The target was a helix-turn-helix domain-containing protein from Micrococcaceae.

Target sequence: MLGVNALRTSILRYLALHPEGATSGAIGRDLDVDYRTVWRYLKEIETQGGVTSEQAEGKGQSDRWRVYKLNVDAREEAIQTYLKFLRGS

Starting nanobody binder, numbered sequentially along the chain: QVQLQESGGGLVQAGGSLRLTCALSERTDSSWIMGWFRQPPGKEREFVASLFELLGLIHYTDSVKGRFTISRDNAENTLYLQMNSLKTEDTAVYYCAALKYRPGSGSSSPIYWGQGTQVTVSS

Modelled complex:
Amino acid sequence: MLGVNALRTSILRYLALHPEGATSGAIGRDLDVDYRTVWRYLKEIETQGGVTSEQAEGKGQSDRWRVYKLNVDAREEAIQTYLKFLRGS
Amino acid sequence: QVQLQESGGGLVQAGGSLRLTCALSERTDSSWIMGWFRQPPGKEREFVASLFELLGLIHYTDSVKGRFTISRDNAENTLYLQMNSLKTEDTAVYYCAALKYRPGSGSSSPIYWGQGTQVTVSS
Repeated sequence: MLGVNALRTSILRYLALHPEGATSGAIGRDLDVDYRTVWRYLKEIETQGGVTSEQAEGKGQSDRWRVYKLNVDAREEAIQTYLKFLRGS
Repeated sequence: QVQLQESGGGLVQAGGSLRLTCALSERTDSSWIMGWFRQPPGKEREFVASLFELLGLIHYTDSVKGRFTISRDNAENTLYLQMNSLKTEDTAVYYCAALKYRPGSGSSSPIYWGQGTQVTVSS
């Protein structure tokens, strides 16, 4: 159901299915969304700790080459916290 | 200590709509898990809907899917529950709930509860 930004949800779902990570360009192409829009969401999520990123080896400092991944350990803890919330305890 | 205050409850005929509002005393962001629970007369409190923007998660109990929509307004520290196509079985006290997720202490974080708002659906 809606009530949360659908694109943000799609980006996170995409990264869950691609544990090797992806650039904003790759995500944009696969989701048929402007990569700059994807990049803005990725930066917000990264600031909040939901993803991590690293510069691709042998590439410059351009954000174009930055590879984003879900923060697996934080994601698992966050999921368990969410499940506890659903139980109301 | 975060305080939650629900409003928007009332008496409505079956098929009608209500919008519940929960005001939080603190600014929230995508790291907050927020949701609605309800306690029907003579029954235990039960889950209704929740959201966790950090992970892009939204969940609804089966009986409200397609009829209820949870949403929030970051600028006003407010959580909403839009309830459409209301049925008599939706009659309950509705509670807002929130939890601030903090990495490293998520499982020990408390759930903050509102005092509840009565929703009564008449046939």

All structures were computed models, and all binding outcomes were predictions drawn from them rather than measurements.

The first variant swapped the binder's Met34 to Val in CDR1, and Gly104 to Ser and Ser107 to Pro in CDR3. Met34 had grazed target Phe85, while the backbones of Gly104 and Ser107 had hydrogen-bonded to target Glu77 and Lys84, respectively. The swaps were predicted to be harmless, and the starting sequence remained the working design. Both bonds persisted, probably because they depended on the main chain.

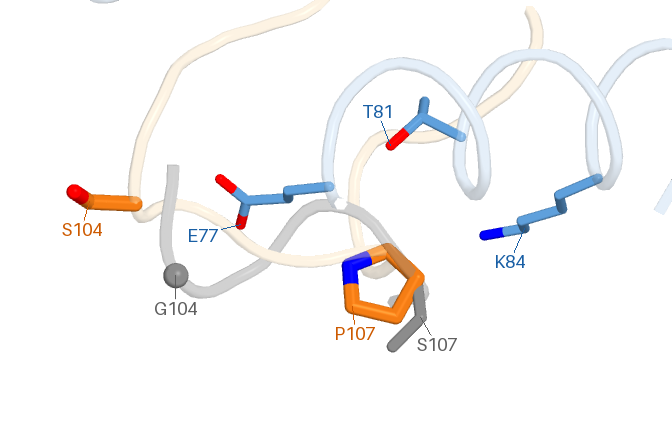
Ser107 to Pro and Gly104 to Ser (old side chains gray, new orange) beside target Glu77, Thr81 and Lys84 (blue). Dashes in these pictures mark polar contacts in a single prediction; some don't hold up in repeat predictions, and the text doesn't count them.

In the binder's CDR2, Leu54 to Trp replaced a residue that only brushed target Leu12, Gln48 and Gly50. This variant scored above the start and became the working design. Trp54 lay against target Gly49, Gly50, Ala74, Arg75 and Ala78 and hydrogen-bonded to the backbone of target Gln48, while its own backbone bonded to target Arg8. The broad indole likely filled space over small residues that leucine had left open.

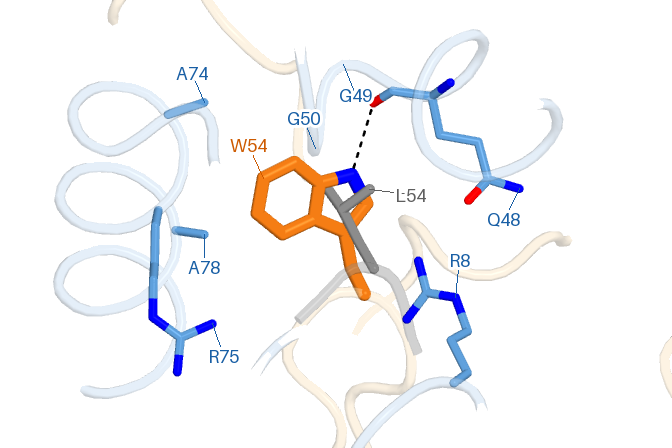
Leu54 to Trp among target Arg8, Gln48, Gly49, Gly50, Ala74, Arg75 and Ala78.

The next binder swaps were Phe52 to Leu, His59 to Met and Ala98 to Phe. Phe52 had contacted target Ala78 and Tyr82, His59 had hydrogen-bonded to that tyrosine, and Ala98 had grazed target Phe85. The combination was inferior by the score and was dropped. Leu52 kept its neighbors and Met59 reached target Leu86, but the histidine's bond vanished, as did binder Trp54's bond to target Gln48 and binder Leu55's packing against target Ala78 and Ile79. A poorer CDR2 fit may have been responsible.

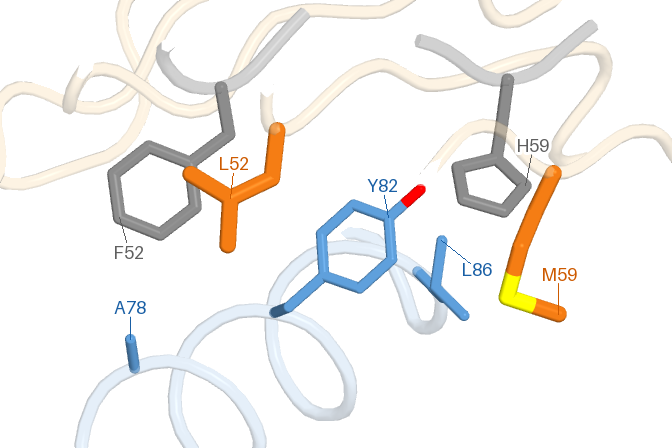
Phe52 to Leu and His59 to Met near target Ala78, Tyr82 and Leu86.

Ala97 to Gly removed a CDR3 methyl group that rested on target Phe85. The variant scored level with the working design and was not kept. Gly97 scarcely reached the ring, a loss perhaps offset by new contacts from binder Ile58 to target Gly3 and binder Ser105 to target Glu77.

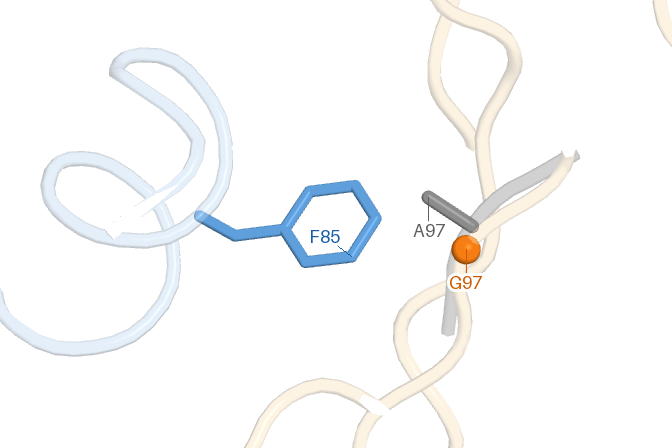
Ala97 to Gly beside target Phe85.

Further along CDR3, Pro103 to Tyr changed a residue in faint contact with target Gln48 and Glu77. It was predicted to be harmless, leaving the working design unchanged. Tyr103 leaned on target Asp73 and Ala74, but binder Trp54 lost its bond to target Gln48, so gain and loss may have canceled.

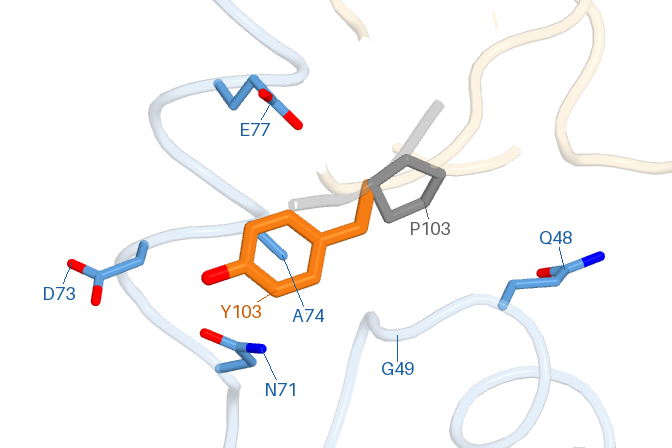
Pro103 to Tyr near target Gln48, Asp73, Ala74 and Glu77.

Another variant combined the binder swaps Ile33 to Leu, Leu55 to Phe and Gly106 to Lys. Ile33 had touched target Thr81, Tyr82 and Phe85, Leu55 had met target Arg75, Ala78 and Ile79, and the Gly106 backbone had bonded to target Glu77. It scored far below the working design. No reliable binding arrangement emerged, so contacts could not explain the decline.

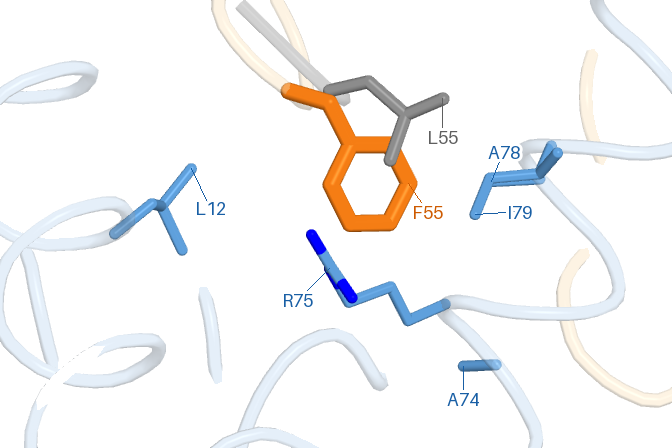
Leu55 to Phe with target Leu12, Ala74, Arg75, Ala78 and Ile79.

Ala97 to His revisited the binder methyl lying against target Phe85. The swap was predicted to be very harmful, and the complex could not be modeled with confidence. Since glycine had been tolerated, the site probably lacked room for a bulky, polar ring.

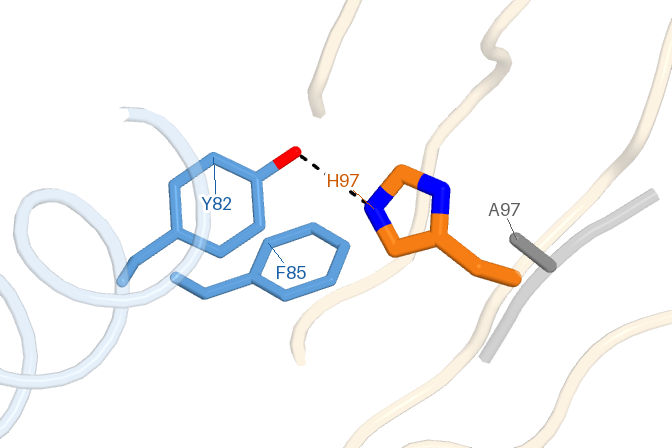
Ala97 to His with target Tyr82 and Phe85.

At the adjacent binder position, Ala98 to Leu enlarged a residue that hardly met target Phe85. The result was equivalent by the score, and alanine stayed. Leu98 made the same marginal contact, suggesting that its extra carbons lay outside the interface.

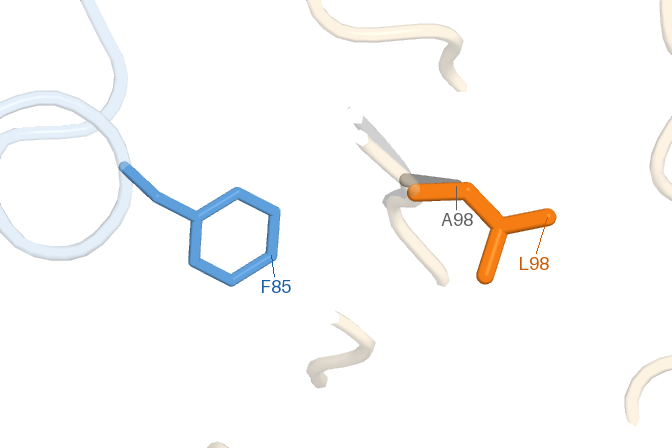
Ala98 to Leu beside target Phe85.

The binder next received Trp54 to Leu, Ala98 to Trp and Tyr101 to Ser. Trp54 had covered the patch around target Gly49, and Ala98 had skimmed target Phe85. Tyr101 had lain across target Glu77, Ala78 and Thr81, hydrogen-bonding to target Glu77 and Ala74. This variant scored below the working design. All three replacements made only faint contact, so the loss of the aromatic side chains at 54 and 101 was the likely cause.

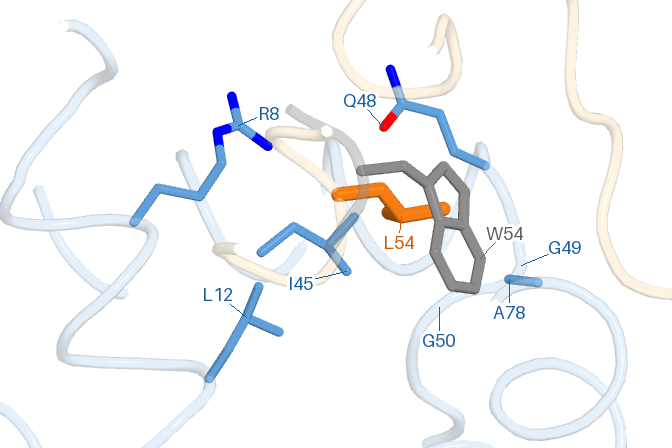
Trp54 to Leu among target Arg8, Leu12, Ile45, Gln48, Gly49, Gly50 and Ala78.

Trp54 to Leu was also combined with Trp32 to Tyr and Met34 to Val in CDR1. Unlike the well-packed Trp54, Trp32 had no stable partner and Met34 only brushed target Phe85. The set was predicted to be harmful. The CDR1 positions stayed peripheral and Leu54 merely grazed target Leu12, again pointing to the missing indole at 54.

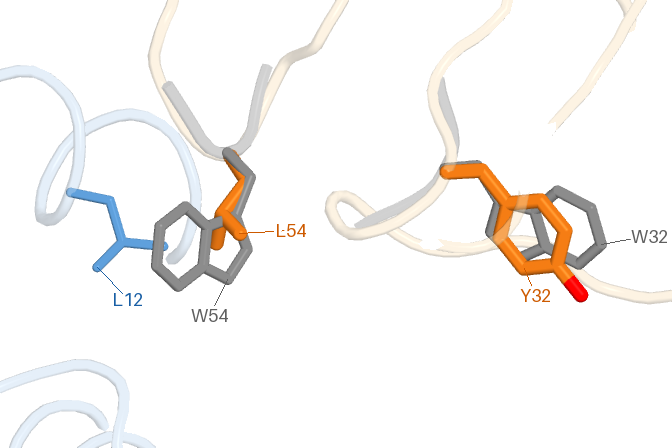
Trp54 to Leu and Trp32 to Tyr with target Leu12, the old binder superimposed on the new pose.

Ile111 to Leu altered a CDR3 residue packed against target Phe85 and Gly88. It scored about the same as the working design and was not adopted. Leu111 retained both partners and touched target Ser89, suggesting that either branched hydrocarbon suited this site.

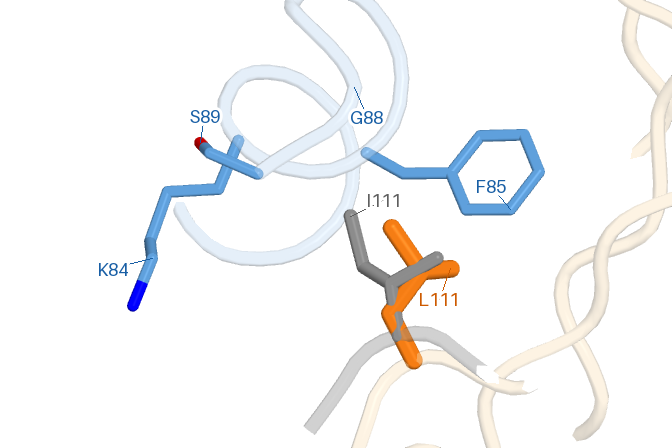
Ile111 to Leu near target Lys84, Phe85, Gly88 and Ser89.

Met34 to Val, Gly56 to Pro and Tyr101 to Phe spanned all three binder CDRs. Met34 had grazed target Phe85, Gly56 had brushed target Val4 and Thr9, and Tyr101 had both packed and hydrogen-bonded around target Glu77. The variant was far superior by the score and became the working design. Pro56 nestled against target Val4 and Thr9, Phe101 kept the ring packing without the hydrogen bonds, and Val34 remained marginal. The backbone of binder Leu55 also bonded to target Arg75, and the framework reached target Leu2. Proline may have stiffened CDR2 while adding nonpolar surface, although its contribution was not isolated.

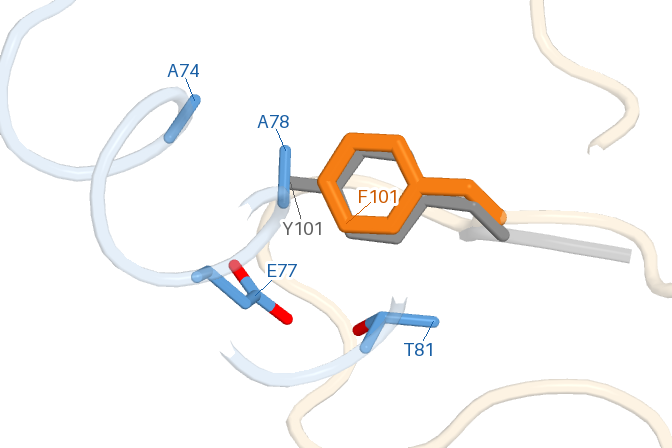
Tyr101 to Phe beside target Ala74, Glu77, Ala78 and Thr81.

The binder swaps Glu53 to Met, Leu55 to Trp and Phe101 to Leu followed. Glu53 had contacted target Gly3 and Arg8, Leu55 target Arg75, Ala78 and Ile79, and Phe101 target Glu77, Ala78 and Thr81. Together they were predicted to be very harmful. Met53 lost the backbone bond to Arg8, Leu101 lost Glu77, and Trp55 left Ala78 and Ile79, resting on Arg75 and bonding to target Thr9. Binder Trp54 also shed contacts, suggesting that a bulky neighbor had displaced it.

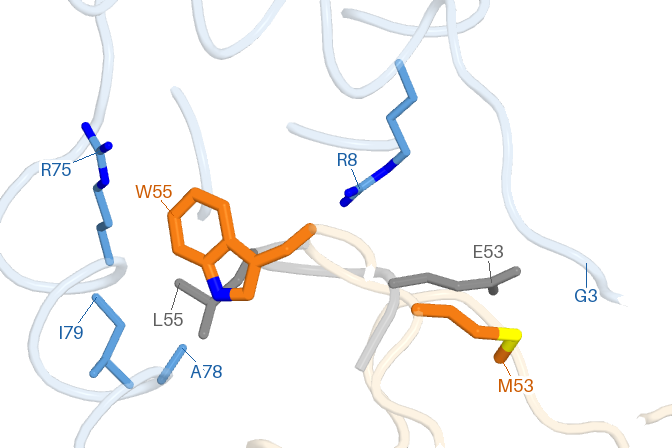
Leu55 to Trp and Glu53 to Met with target Gly3, Arg8, Arg75, Ala78 and Ile79.

Leu57 to Arg, Leu99 to Lys and Ser108 to Asp put charges into CDR2 and CDR3. Leu57 had rested on target Tyr82 and Leu99 on target Phe85, while Ser108 had skimmed target Thr81 and Lys84. This variant scored above the working design and replaced it. Asp108 formed a salt bridge with Lys84, and Lys99 lay along Thr81 and Phe85 while hydrogen-bonding to the backbone of target Ser89. Arg57 kept Tyr82 but approached the like-charged target Arg75. The new polar pairings plausibly outweighed that repulsion.

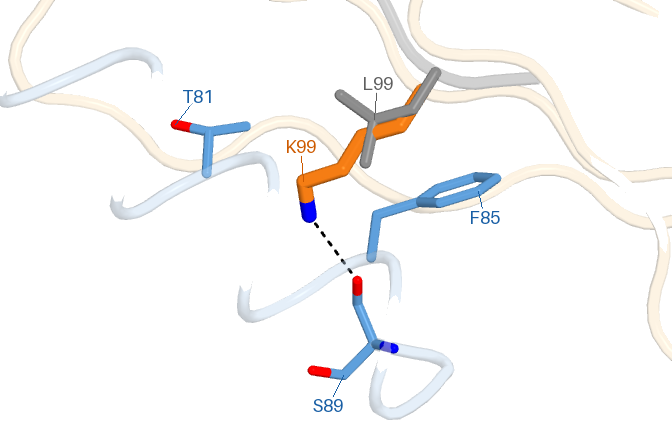
Leu99 to Lys beside target Thr81, Phe85 and Ser89.

The next variant carried the binder swaps Leu51 to Met, Ala98 to Ile and Pro103 to Gln. Leu51 had packed against target Gly3, whereas Ala98 had only grazed target Phe85, and Pro103 target Gln48, Gly49, Ala74 and Glu77. By the score, it was inferior. Gln103 bonded to target Asn71 and touched Ala74, and the other swapped positions kept their contacts. The cost may have arisen in the framework, where binder Arg72 lost its backbone bond to target Leu2 and binder Trp113 left target Gly88.

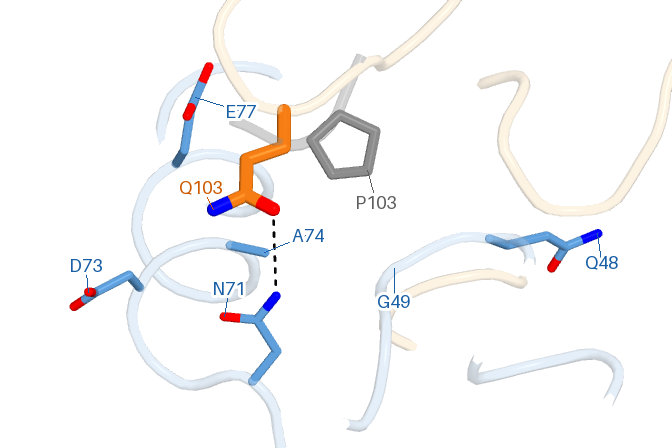
Pro103 to Gln near target Gln48, Gly49, Asn71, Ala74 and Glu77.

Ile58 to Val, Phe101 to Gln and Arg102 to Leu were then made in the binder. Ile58 had touched target Val4, Phe101 had covered target Glu77, Ala78 and Thr81, and Arg102 had brushed that glutamate. The prediction was that the swaps were harmful. Val58 made only glancing contacts, Gln101 retained just Thr81, and Leu102 had no steady partner. Reduced nonpolar packing was a likely reason, along with loss of the same Arg72 and Trp113 framework contacts.

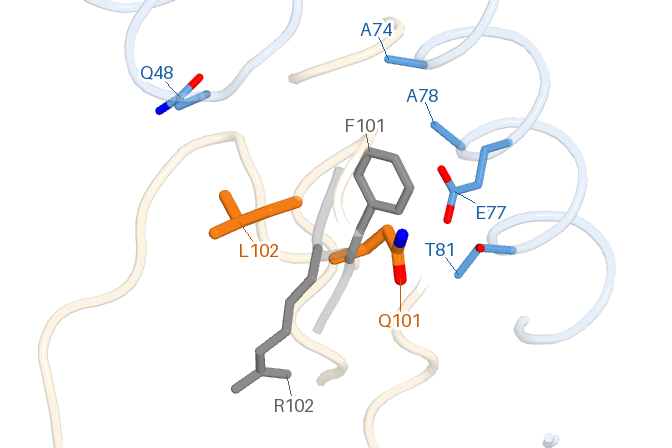
Phe101 to Gln and Arg102 to Leu with target Glu77, Ala78 and Thr81.

Ile33 to Val, Leu51 to Ile and Leu55 to Ile exchanged aliphatic side chains in the binder. Ile33 had met target Thr81, Tyr82 and Phe85, Leu51 target Gly3, and Leu55 target Arg75, Ala78, Ile79 and Tyr82. The variant scored below the working design. Ile55 preserved its contacts, but Val33 lost Thr81 and Ile51 loosened from Gly3, suggesting that length and branching mattered even among similar residues.

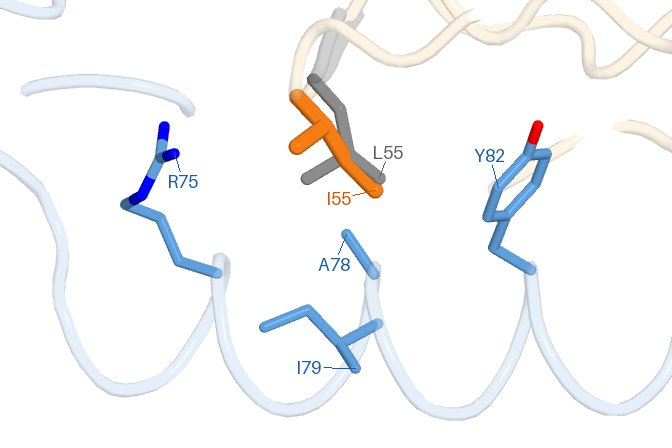
Leu55 to Ile among target Arg75, Ala78, Ile79 and Tyr82.

Another set of binder swaps comprised Ser31 to Ala, Glu53 to Thr and Leu55 to Lys. Ser31 had grazed target Gln48, the Glu53 backbone had bonded to target Arg8, and Leu55 had sat against target Ala78, Ile79 and Tyr82. It was far inferior by the score and gave no trustworthy pose. A positive charge on a nonpolar patch beside target Arg75 may have been unfavorable, but no contacts were available to confirm this.

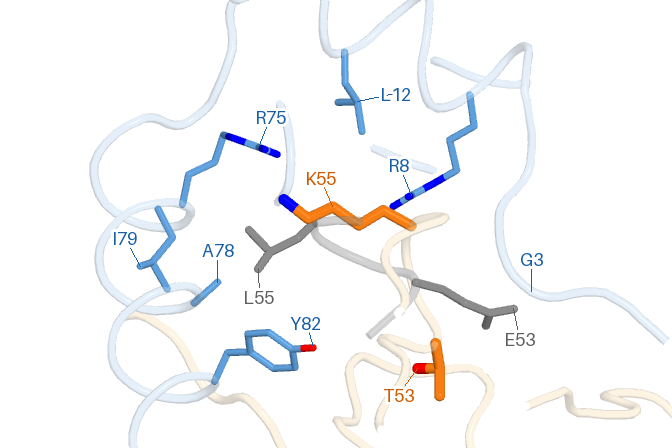
Leu55 to Lys and Glu53 to Thr, overlaid on the earlier design's pose, with target Arg8, Arg75, Ala78, Ile79 and Tyr82.

Ser31 to Asp, Leu55 to Tyr and Ile111 to Ser were also combined in the binder. Ser31 had skimmed target Gln48, Leu55 had occupied the same nonpolar patch, and Ile111 had contacted target Phe85, Gly88 and Ser89. These swaps were predicted to be harmful. Asp31 remained peripheral, Tyr55 packed against target Arg75 but lost target Tyr82, and Ser111 traded its packing for a hydrogen bond to the Ser89 backbone. That bond probably did not repay the lost hydrophobic contact.

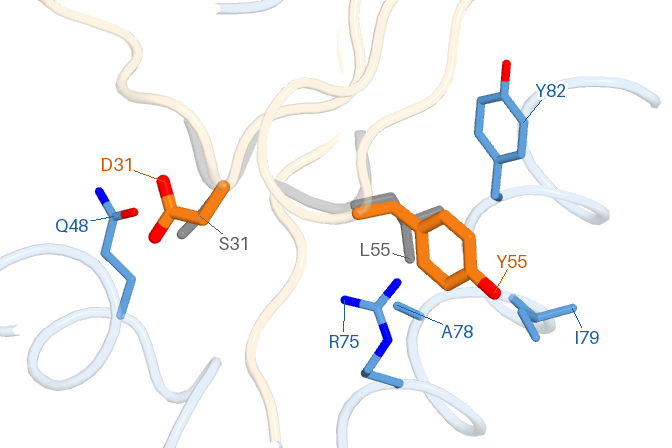
Leu55 to Tyr and Ser31 to Asp with target Gln48, Arg75, Ala78, Ile79 and Tyr82.

The best design overall carried Met34 to Val, Leu54 to Trp, Gly56 to Pro, Leu57 to Arg, Leu99 to Lys, Tyr101 to Phe and Ser108 to Asp. It scored far above the start, and its interface was predicted with confidence.

Final sequence: QVQLQESGGGLVQAGGSLRLTCALSERTDSSWIVGWFRQPPGKEREFVASLFEWLPRIHYTDSVKGRFTISRDNAENTLYLQMNSLKTEDTAVYYCAAKKFRPGSGSDSPIYWGQGTQVTVSS

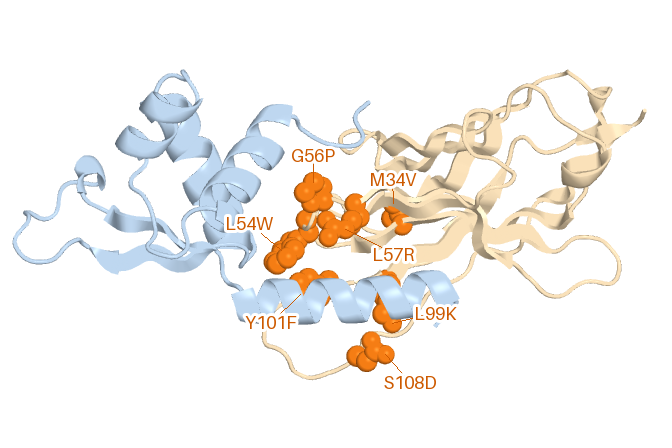
The final complex, with the target pale blue, the binder pale orange and side chains that differ from the start as orange spheres.

The predictions favored a binder that covered the target helix from Ala74 to Leu86 with closely fitting, mostly nonpolar side chains. Tryptophan at binder position 54, over the target's Gly49 and Gly50, was the only gain shown by a lone swap. Grouped swaps supported an aromatic ring at binder position 101 and retention of binder Ile33, Phe52 and Leu55 around target Tyr82. They also favored binder Pro56 against target Val4 and Thr9, binder Lys99 reaching the target's C-terminal backbone, and binder Asp108 opposite target Lys84. Near target Phe85, the models accepted alanine or glycine at binder position 97 and isoleucine or leucine at 111.

The predictions argued against histidine at binder position 97 and against giving up the rings at 54 or 101. Every variant that replaced binder Leu55 also fared worse, although each carried other swaps. Added contacts at binder position 103 and extra bulk at 98 brought no predicted gain in binding.